Side-chain changes in an antibody Fv against protease inhibitor Inh

The target was protease inhibitor Inh from Comamonadaceae.

Target sequence: MIAKTRLTMLAACAILSVATSAVAQEQAWTGEQIKAAWVGKKVFGRSATGGLIDFHMRADGTATVATGNLVDSGTWRAIEAGYCATWKKIRAGEERCFKVVNRNGKVLVLNPDGAIGTEILNVVD

Starting Fv, numbered sequentially along each chain: VH: EVQLVESGGGLVQPGGSLRLSCAASGFTVSDYMISWVRQAPGKGLEWVASIKIEKDKTDYADSVKGRFTISADTSKNTAYLQMNSLRAEDTAVYYCARARRDYWYFDLWGQGTLVTVSS VL: DIQMTQSPSSLSASVGDRVTITCRASQDIEDELAWYQQKPGKAPKLLIYSASSLYSGVPSRFSGSGSGTDFTLTISSLQPEDFATYYCQQNFSLPFTFGQGTKVEIK

Computed backbone of the complex, before any changes:
């Protein structure tokens, strides 16, 4: 009698297990995906602080960027899970590497610390 | 103990030259970006030039390009600013300052050296 | 070039006052902003880096806030040693540029 009652109580408690929605592990774009999506195209974005950005990545590893009245040039390279860029003026010429992810229907460029740096708004020929 | 000391300032006529020195102690100059920042009497701060010694990379403000040359001698732990074709508007206190690579805020400044360009 | 505009150019305040100084960039500089204090005859001294990070050894009455184009330096309770000129500086891109300065004077 008592053992059956305890099993019933334990079975009722098992129904409360939450299907933890595995927060879908967002996957960073590969360097090849970035090349396919952006090389030879005008890429438009918005920084997390609201600034508008456009940039062009070229197949030869050169790049240009414009933000506000700043126009800069530099180099870029694909890496296994992202890309790196080096600008002549921006960051005084220090290289920075980024991941690109799909999140909630948006394409986001993430800073090295994982914070959102830029949302991609449009990619045009 | 960690310090930057500027020297080489003085009075010079327009068209003249001066060489400023920035001697570092307590740290190795090649581990940092070394910059010159100037301040005209009663005015604000103006960035002049920077050097990243390990990358042999120099950058200049447009107002001094072609006239000023920043350099370093790692054996003396010292950076330099060669100033040629000096003009009255170059009159200022010249500070040297350091920033870590990857972080461009100036966390250590020298006392400054005065350059006066006057006929 | 990115222009940095400080407001006000000068202010008068009493010991214990809360003081705010603003700095506006002519375009988005993310959080790449530093604040410096300079006393007469002395070199500038770093207070705040990355818009809001307090530099080592700086009193906690100093704080920075903002991102993008609008930034604020706050002194929560002004002390006698805080009467000085304050400069903001963007370090987002070359050329590095400074605001024109804000002089904080005794009222």
């Amino acid at each position: 009698m008592i053992a059956k009652t305890r099993l019933t109580m334990l079975a009722a408690c098992a129904i409360l297990s939450v299907a933890t929605s595995a927060v879908a592990q967002e996957q960073a774009w590969t360097g090849e995906q970035i090349k396919a999506a952006w090389v030879g195209k005008k890429v438009f974005g918005r920084s997390a602080t609201g600034g508008l950005i456009d940039f062009h990545m070229r197949a030869d590893g050169t790049a240009t960027v414009a933000t506000g009245n700043l126009v800069d040039s530099g180099t870029w390279r694909a890496i296994e899970a992202g890309y790196c860029a080096t600008w002549k003026k921006i960051r005084a010429g220090e290289e920075r590497c980024f991941k690109v992810v799909n999140r909630n229907g948006k394409v986001l460029v993430l800073n090295p610390d994982g914070a959102i740096g830029t949302e991609i708004l449009n990619v045009v020929d | 103990e960690v310090q930057l000391v500027e020297s080489g300032g003085g009075l010079v006529q327009p068209g003249g030259s001066l060489r400023l020195s920035c001697a570092a102690s307590g740290f190795t100059v090649s581990d940092y970006m070394i910059s010159w920042v100037r301040q005209a009497p009663g005015k604000g701060l103006e960035w002049v030039a920077s050097i990243k010694i390990e990358k042999d990379k120099t950058d200049y403000a447009d107002s001094v390009k072609g006239r000023f040359t920043i350099s370093a001698d790692t054996s003396k732990n010292t950076a330099y600013l060669q100033m040629n074709s000096l003009r009255a508007e170059d009159t200022a206190v010249y500070y040297c300052a350091r920033a870590r690579r990857d972080y461009w805020y100036f966390d250590l400044w020298g006392q400054g050296t005065l350059v006066t360009v006057s006929s | 070039d990115i222009q940095m505009t400080q407001s006000p150019s000068s202010l008068s305040a009493s010991v214990g006052d809360r003081v705010t100084i603003t700095c506006r960039a002519s375009q988005d500089i993310e959080d790449e902003l530093a604040w410096y204090q300079q006393k007469p005859g002395k070199a500038p001294k770093l207070l705040i880096y990355s818009a809001s990070s307090l530099y080592s050894g700086v009193p906690s009455r100093f704080s920075g806030s903002g991102s993008g184009t609008d930034f604020t330096l706050t002194i929560s309770s002004l002390q006698p040693e805080d009467f000085a000129t304050y400069y903001c500086q963007q370090n987002f891109s070359l050329p590095f540029t400074f605001g024109q300065g804000t002089k904080v004077e005794i009222k």

All structures and shifts in binding described here were computed, and none was measured.

1. Light-chain glutamate 32 was changed to glutamine and leucine 94 to tyrosine. The glutamate had formed a salt bridge with target Arg96, and the leucine had rested against target Lys89 and Ala92. Predicted binding was weaker than for the starting design, which remained the running best. Gln32 lost the bridge, while Tyr94 kept leucine's contacts, including a backbone hydrogen bond to target Lys89. The ring's bulk may have been a burden, but its effect could not be separated from that of the lost charge.

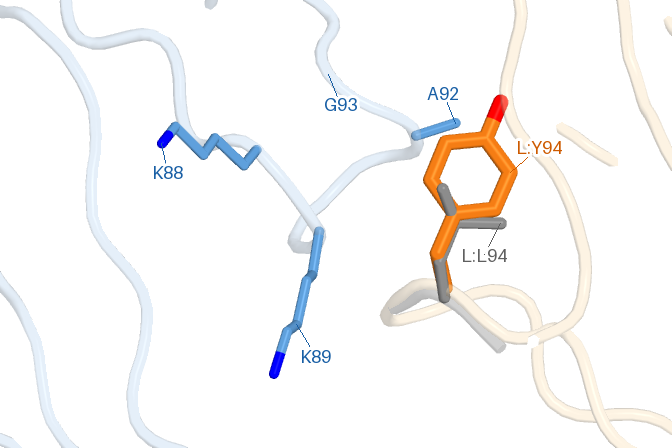
Light-chain leucine 94 (gray) to tyrosine (orange), with target Lys88, Lys89, Ala92 and Gly93 (blue). Only one of the repeated predictions is pictured each time, with dashes for its possible hydrogen bonds; the discussion ignores those that don't recur across predictions.

2. Heavy-chain lysine 55, salt-bridged to target Glu94, was changed to asparagine, and light-chain phenylalanine 92, nestled against target Thr67, Leu70 and Ile90, to leucine. Predicted affinity fell. Asn55 made no lasting contact, and Leu92 retained only a backbone hydrogen bond to target Arg91. Either the lost ion pair or the reduced nonpolar contact could have been responsible.

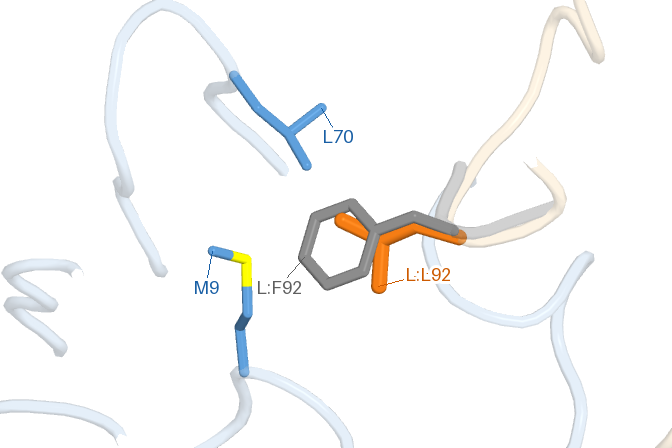
Light-chain phenylalanine 92 to leucine, with the earlier binder overlaid on the new pose, near target Met9 and Leu70.

3. Heavy-chain aspartate 102 and light-chain leucine 94 were each changed to isoleucine. The aspartate had sat near the like-charged target Glu94, and the leucine against target Lys89 and Ala92. Predicted affinity was essentially unchanged, and neither change was kept. Ile102 merely grazed the target, Ile94 reproduced leucine's contacts, and gains and losses elsewhere may have cancelled.

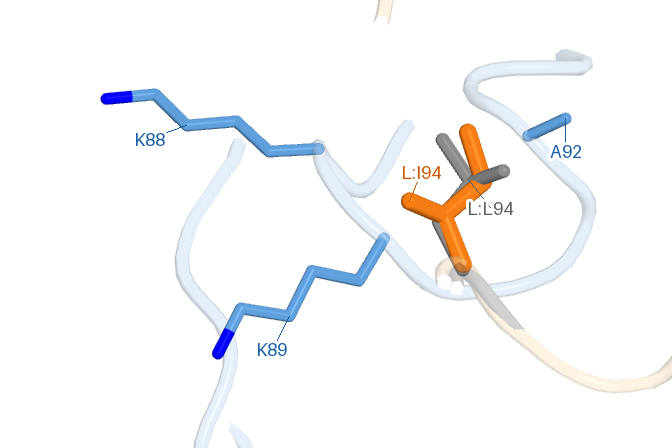
Light-chain leucine 94 to isoleucine, beside target Lys88, Lys89 and Ala92.

4. Light-chain glutamate 30, which had brushed target Thr49 and Arg96, was changed to serine, and light-chain phenylalanine 92, on target Thr67, Leu70 and Ile90, to isoleucine. Predicted binding was far weaker. The complex could not be modelled reliably, leaving only the conjecture that a branched side chain substituted poorly for the flat ring.

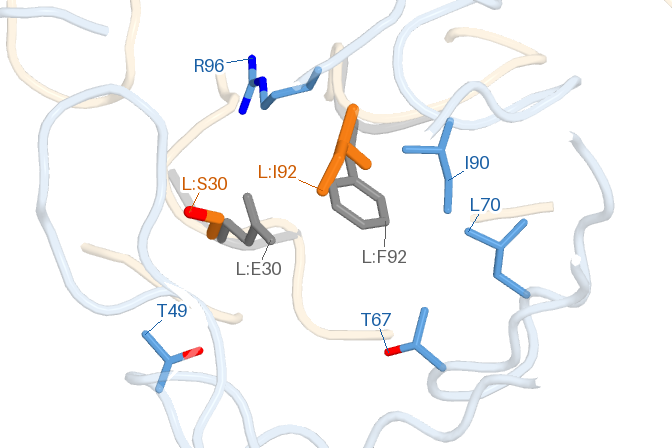
Light-chain phenylalanine 92 to isoleucine and glutamate 30 to serine, with target Thr49, Leu70, Ile90 and Arg96.

5. This variant changed heavy-chain lysine 52 to asparagine, and light-chain glutamine 27 to threonine, aspartate 28 to histidine and phenylalanine 96 to valine. The lysine had paired with target Glu94 and, like the phenylalanine, touched target Ala92. The glutamine had hydrogen-bonded to the target backbone at Thr67, Asn69 and Leu70, and the aspartate to target Ser47, Thr49 and Gly51. The combination was computed to be unfavorable. Asn52 and Val96 lost contact and Thr27 reached only target Thr67, although His28 still bonded to target Thr49 and Gly51. The shortened side chains probably lacked the necessary reach.

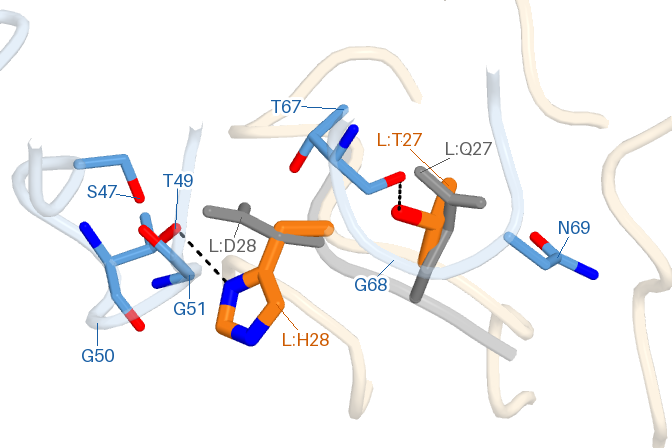
Light-chain aspartate 28 to histidine and glutamine 27 to threonine, with target Ser47, Thr49, Gly51, Thr67 and Asn69.

6. Heavy-chain tryptophan 104 was changed to glycine and light-chain serine 93 to alanine. The tryptophan, in CDR-H3, had covered target Arg91, Ala92 and Glu94 and hydrogen-bonded to that arginine's backbone, while the serine had touched target Lys89 and Ile90. Predicted affinity rose, and this variant became the running best. Ala93 kept serine's contacts and Gly104 made no steady ones, so the contacts did not explain the gain. Alanine may have suited its nonpolar surroundings, or removing the indole may have eased crowding.

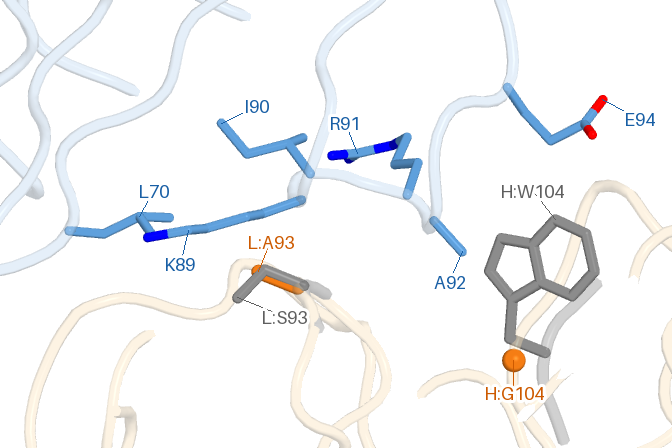
Light-chain serine 93 to alanine and heavy-chain tryptophan 104 to glycine, along target Lys89, Ile90, Arg91, Ala92 and Glu94.

7. Heavy-chain arginine 101 was changed to lysine, and light-chain glutamine 27 to arginine, aspartate 28 to asparagine and alanine 93 to valine. On the target, these had respectively skimmed Glu94, bonded to the backbone around Asn69, bonded around Thr49, and touched Lys89 and Ile90. Predicted affinity fell sharply. No trustworthy pose emerged, but disrupted hydrogen bonds or crowding by valine were plausible causes.

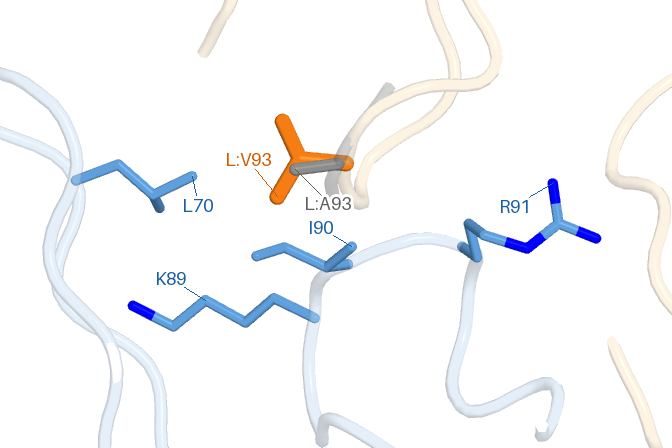
Light-chain alanine 93 to valine, among target Leu70, Lys89, Ile90 and Arg91.

8. Light-chain glutamate 32, by then bridging target Arg91 and Arg96, was changed to leucine, and light-chain leucine 94, against target Lys89 and Ala92, to valine. Predicted binding stayed about level, and the running best stood. Val94 preserved its predecessor's contacts, whereas Leu32 lost both bridges. These were apparently dispensable, or were offset by new contacts from heavy-chain Lys52 and Lys57.

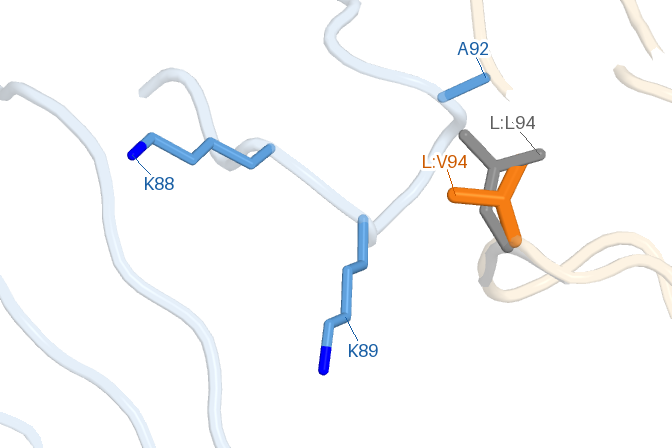
Light-chain leucine 94 to valine, beside target Lys88, Lys89 and Ala92.

9. Light-chain aspartate 28, bonded to target Ser47, Thr49 and Gly51, was changed to glycine, and light-chain phenylalanine 92, covering target Thr67, Leu70 and Ile90, to leucine. Predicted affinity was lower. Gly28 held nothing steadily, and Leu92 again kept only its backbone bond. Both smaller residues probably left useful target surface unengaged.

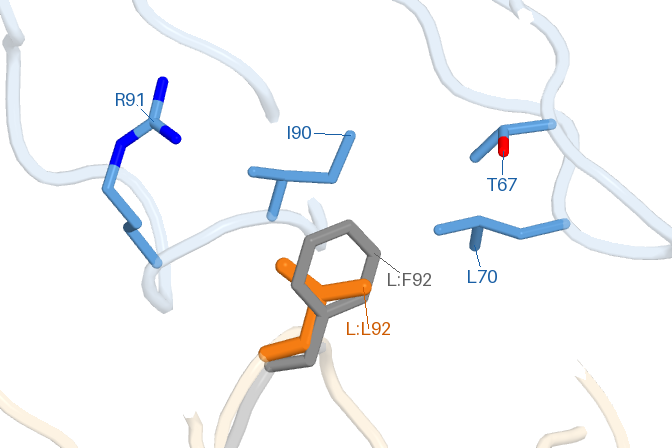
Light-chain phenylalanine 92 to leucine, with target Thr67, Leu70, Ile90 and Arg91.

10. The changes were light-chain aspartate 28 to leucine, glutamate 30 to arginine, phenylalanine 92 to isoleucine and leucine 94 to methionine. Their respective target partners had been the Thr49 region, Arg91 through a salt bridge, the Leu70 and Ile90 patch, and Lys89 with Ala92. The set was computed to be highly unfavorable. With no dependable structure the cause was uncertain, though the new arginine may have repelled the target's arginines.

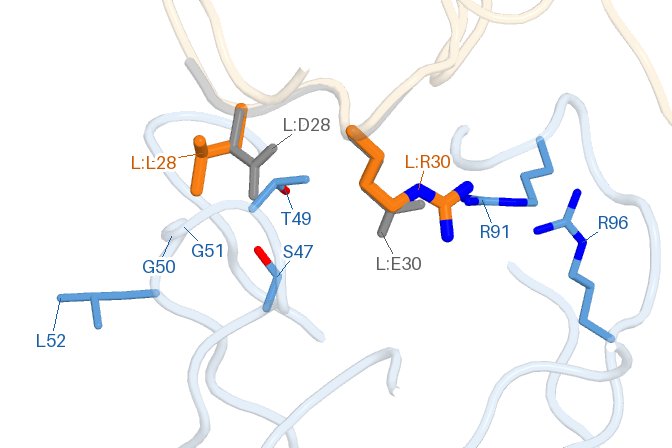
Light-chain aspartate 28 to leucine and glutamate 30 to arginine, overlaid on the earlier pose, near target Ser47, Thr49, Arg91 and Arg96.

11. Heavy-chain lysine 57, hydrogen-bonded to the backbone of target Lys88, was changed to arginine, and light-chain aspartate 28, bonded to target Ser47, Thr49 and Gly51, to isoleucine. The result was weaker predicted binding. Arg57 preserved its bond, while Ile28 touched target Thr49 and Gly51 without hydrogen bonding. Nonpolar contact seemed a poor replacement for those polar bonds.

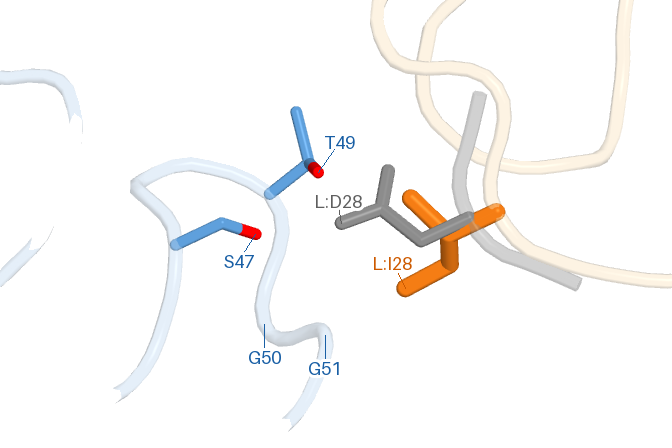
Light-chain aspartate 28 to isoleucine, against target Ser47, Thr49, Gly50 and Gly51.

12. Heavy-chain arginine 101, at the fringe of target Glu94, was changed to tyrosine, along with light-chain aspartate 28 to asparagine, phenylalanine 92 to tyrosine and leucine 94 to glutamate. The light-chain residues had engaged the target around Thr49, Leu70 and Lys89, respectively. Predicted affinity was much lower. Asn28 lost the bond to target Gly51, Tyr92 lost touch with target Thr67, and Glu94 kept its backbone bond to target Lys89 but no longer lay against it. These modest losses may have added up, though they hardly explained so large a fall.

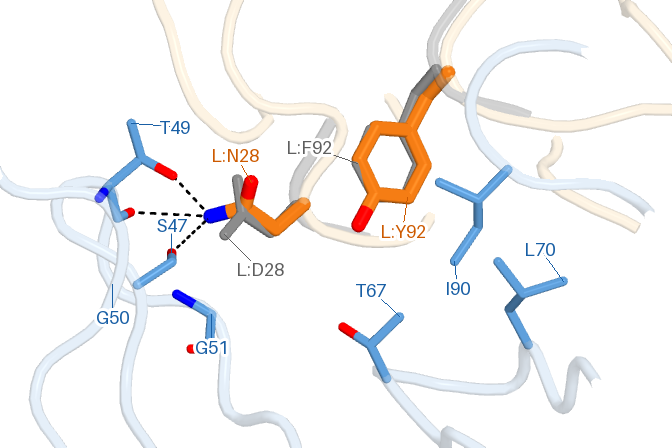
Light-chain phenylalanine 92 to tyrosine and aspartate 28 to asparagine, with target Ser47, Thr49, Gly51, Thr67, Leu70 and Ile90.

13. Heavy-chain lysine 52, which had held target Ala92 and Glu94, was changed to tryptophan, and light-chain glutamine 27, bonded to target Thr67, Asn69 and Leu70, to histidine. Binding was predicted to be weaker. Trp52 lay on target Gly93 and Glu94 without a salt bridge, and His27 hydrogen-bonded only to target Thr67. The rings probably could not replace the polar interactions of the flexible side chains.

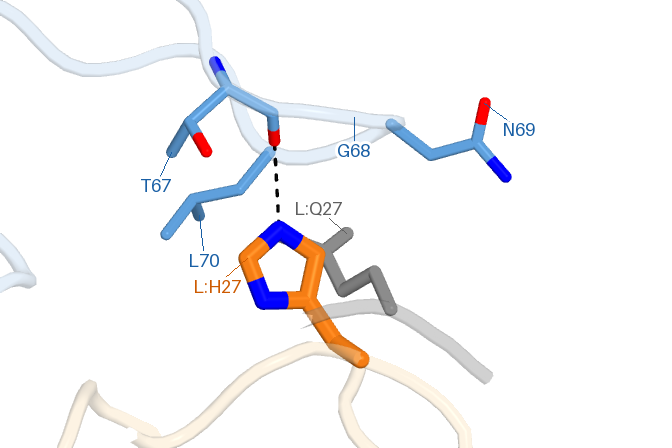
Light-chain glutamine 27 to histidine, beside target Thr67, Gly68, Asn69 and Leu70.

14. Heavy-chain lysine 52 was changed to arginine and aspartate 102 to threonine. The lysine had engaged target Ala92 and Glu94, and the aspartate had scarcely reached the latter. Predicted affinity hardly moved, and the running best was retained. Arg52 kept the hydrogen bond and salt bridge, while Thr102 settled against target Glu94. Either long cation seemed adequate at position 52.

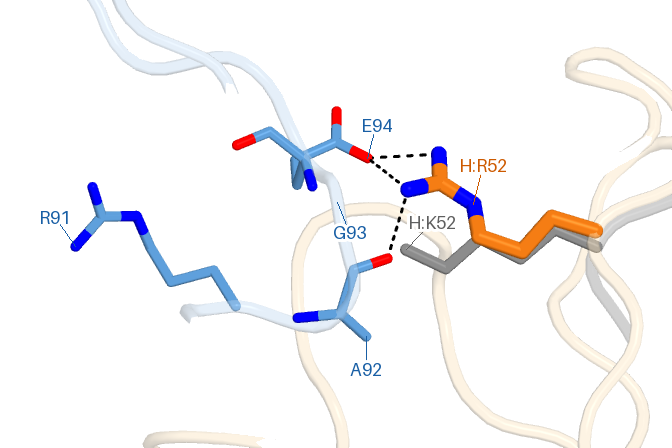
Heavy-chain lysine 52 to arginine, near target Arg91, Ala92, Gly93 and Glu94.

15. Heavy-chain lysine 52 was changed to proline, light-chain aspartate 28 and glutamate 30 to glycine, and light-chain leucine 94 to lysine. On the target, they had respectively paired with Glu94, bonded around Thr49, paired with Arg91 and rested on Lys89. Predicted affinity fell steeply. No credible pose was found, but stripping polar anchors and placing a cation beside target Lys89 could both have contributed.

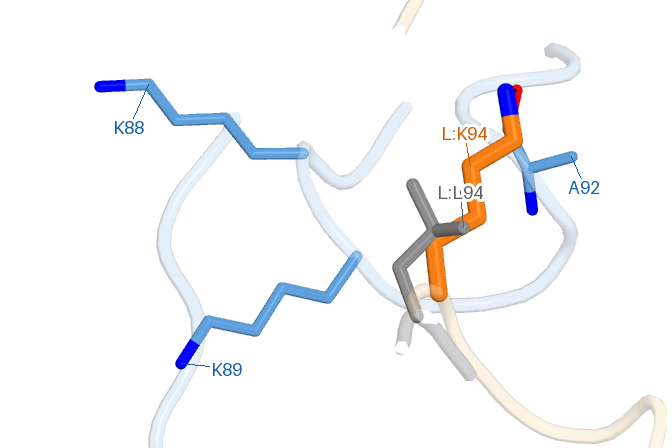
Light-chain leucine 94 to lysine, beside target Lys88, Lys89 and Ala92.

16. Heavy-chain aspartate 56 was changed to glycine, arginine 101 to isoleucine and aspartate 102 to lysine, together with light-chain phenylalanine 96 to tyrosine. The first had made no lasting contact, the next two had grazed target Glu94, and the phenylalanine had leaned on target Ala92. Predicted binding was stronger, making this the running best. Lys102 lay against target Glu94, Ile101 and Tyr96 made only marginal contact, and Gly56 stayed clear. Replacing an acid with a base beside that glutamate may have helped, although no new salt bridge appeared there and no change was tested alone.

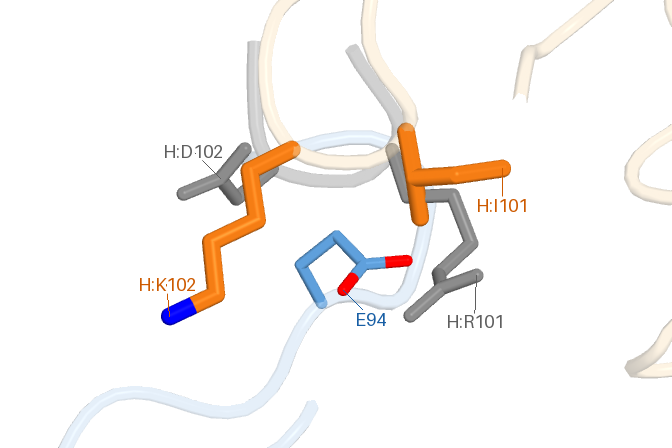
Heavy-chain aspartate 102 to lysine and arginine 101 to isoleucine, near target Glu94.

Variant 16 was the best overall, with far higher predicted affinity than the start. It carried heavy-chain Gly56, Ile101, Lys102 and Gly104, and light-chain Ala93 and Tyr96.

Final sequence: VH: EVQLVESGGGLVQPGGSLRLSCAASGFTVSDYMISWVRQAPGKGLEWVASIKIEKGKTDYADSVKGRFTISADTSKNTAYLQMNSLRAEDTAVYYCARARIKYGYFDLWGQGTLVTVSS VL: DIQMTQSPSSLSASVGDRVTITCRASQDIEDELAWYQQKPGKAPKLLIYSASSLYSGVPSRFSGSGSGTDFTLTISSLQPEDFATYYCQQNFALPYTFGQGTKVEIK

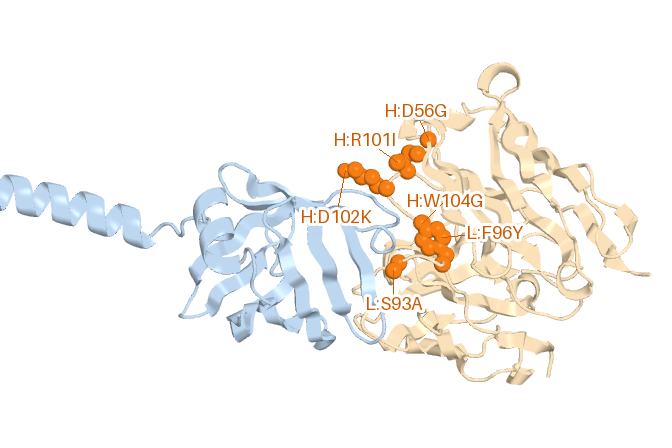
The final complex, with the target pale blue, the binder pale orange and side chains that differ from the start as orange spheres.

Although changes always came in groups, the predictions favored a consistent pattern. On the light chain, they favored Gln27 reaching the target backbone around Asn69, Asp28 hydrogen-bonding to target Ser47, Thr49 and Gly51, and the Phe92 ring covering target Leu70 and Ile90. A small residue suited light-chain position 93, and leucine, isoleucine or valine suited 94. Light-chain Glu30 and Glu32 complemented the target's arginines, with Glu32 appearing the more replaceable. On the heavy chain, the predictions favored positive charge around target Glu94, with lysine or arginine at 52 and lysine at 55 and perhaps 102, while tryptophan at 104 was unnecessary. They disfavored variants that removed the heavy-chain salt bridges, replaced light-chain Gln27, Asp28, Glu30 or Phe92, or put a charged or larger side chain at light-chain position 94.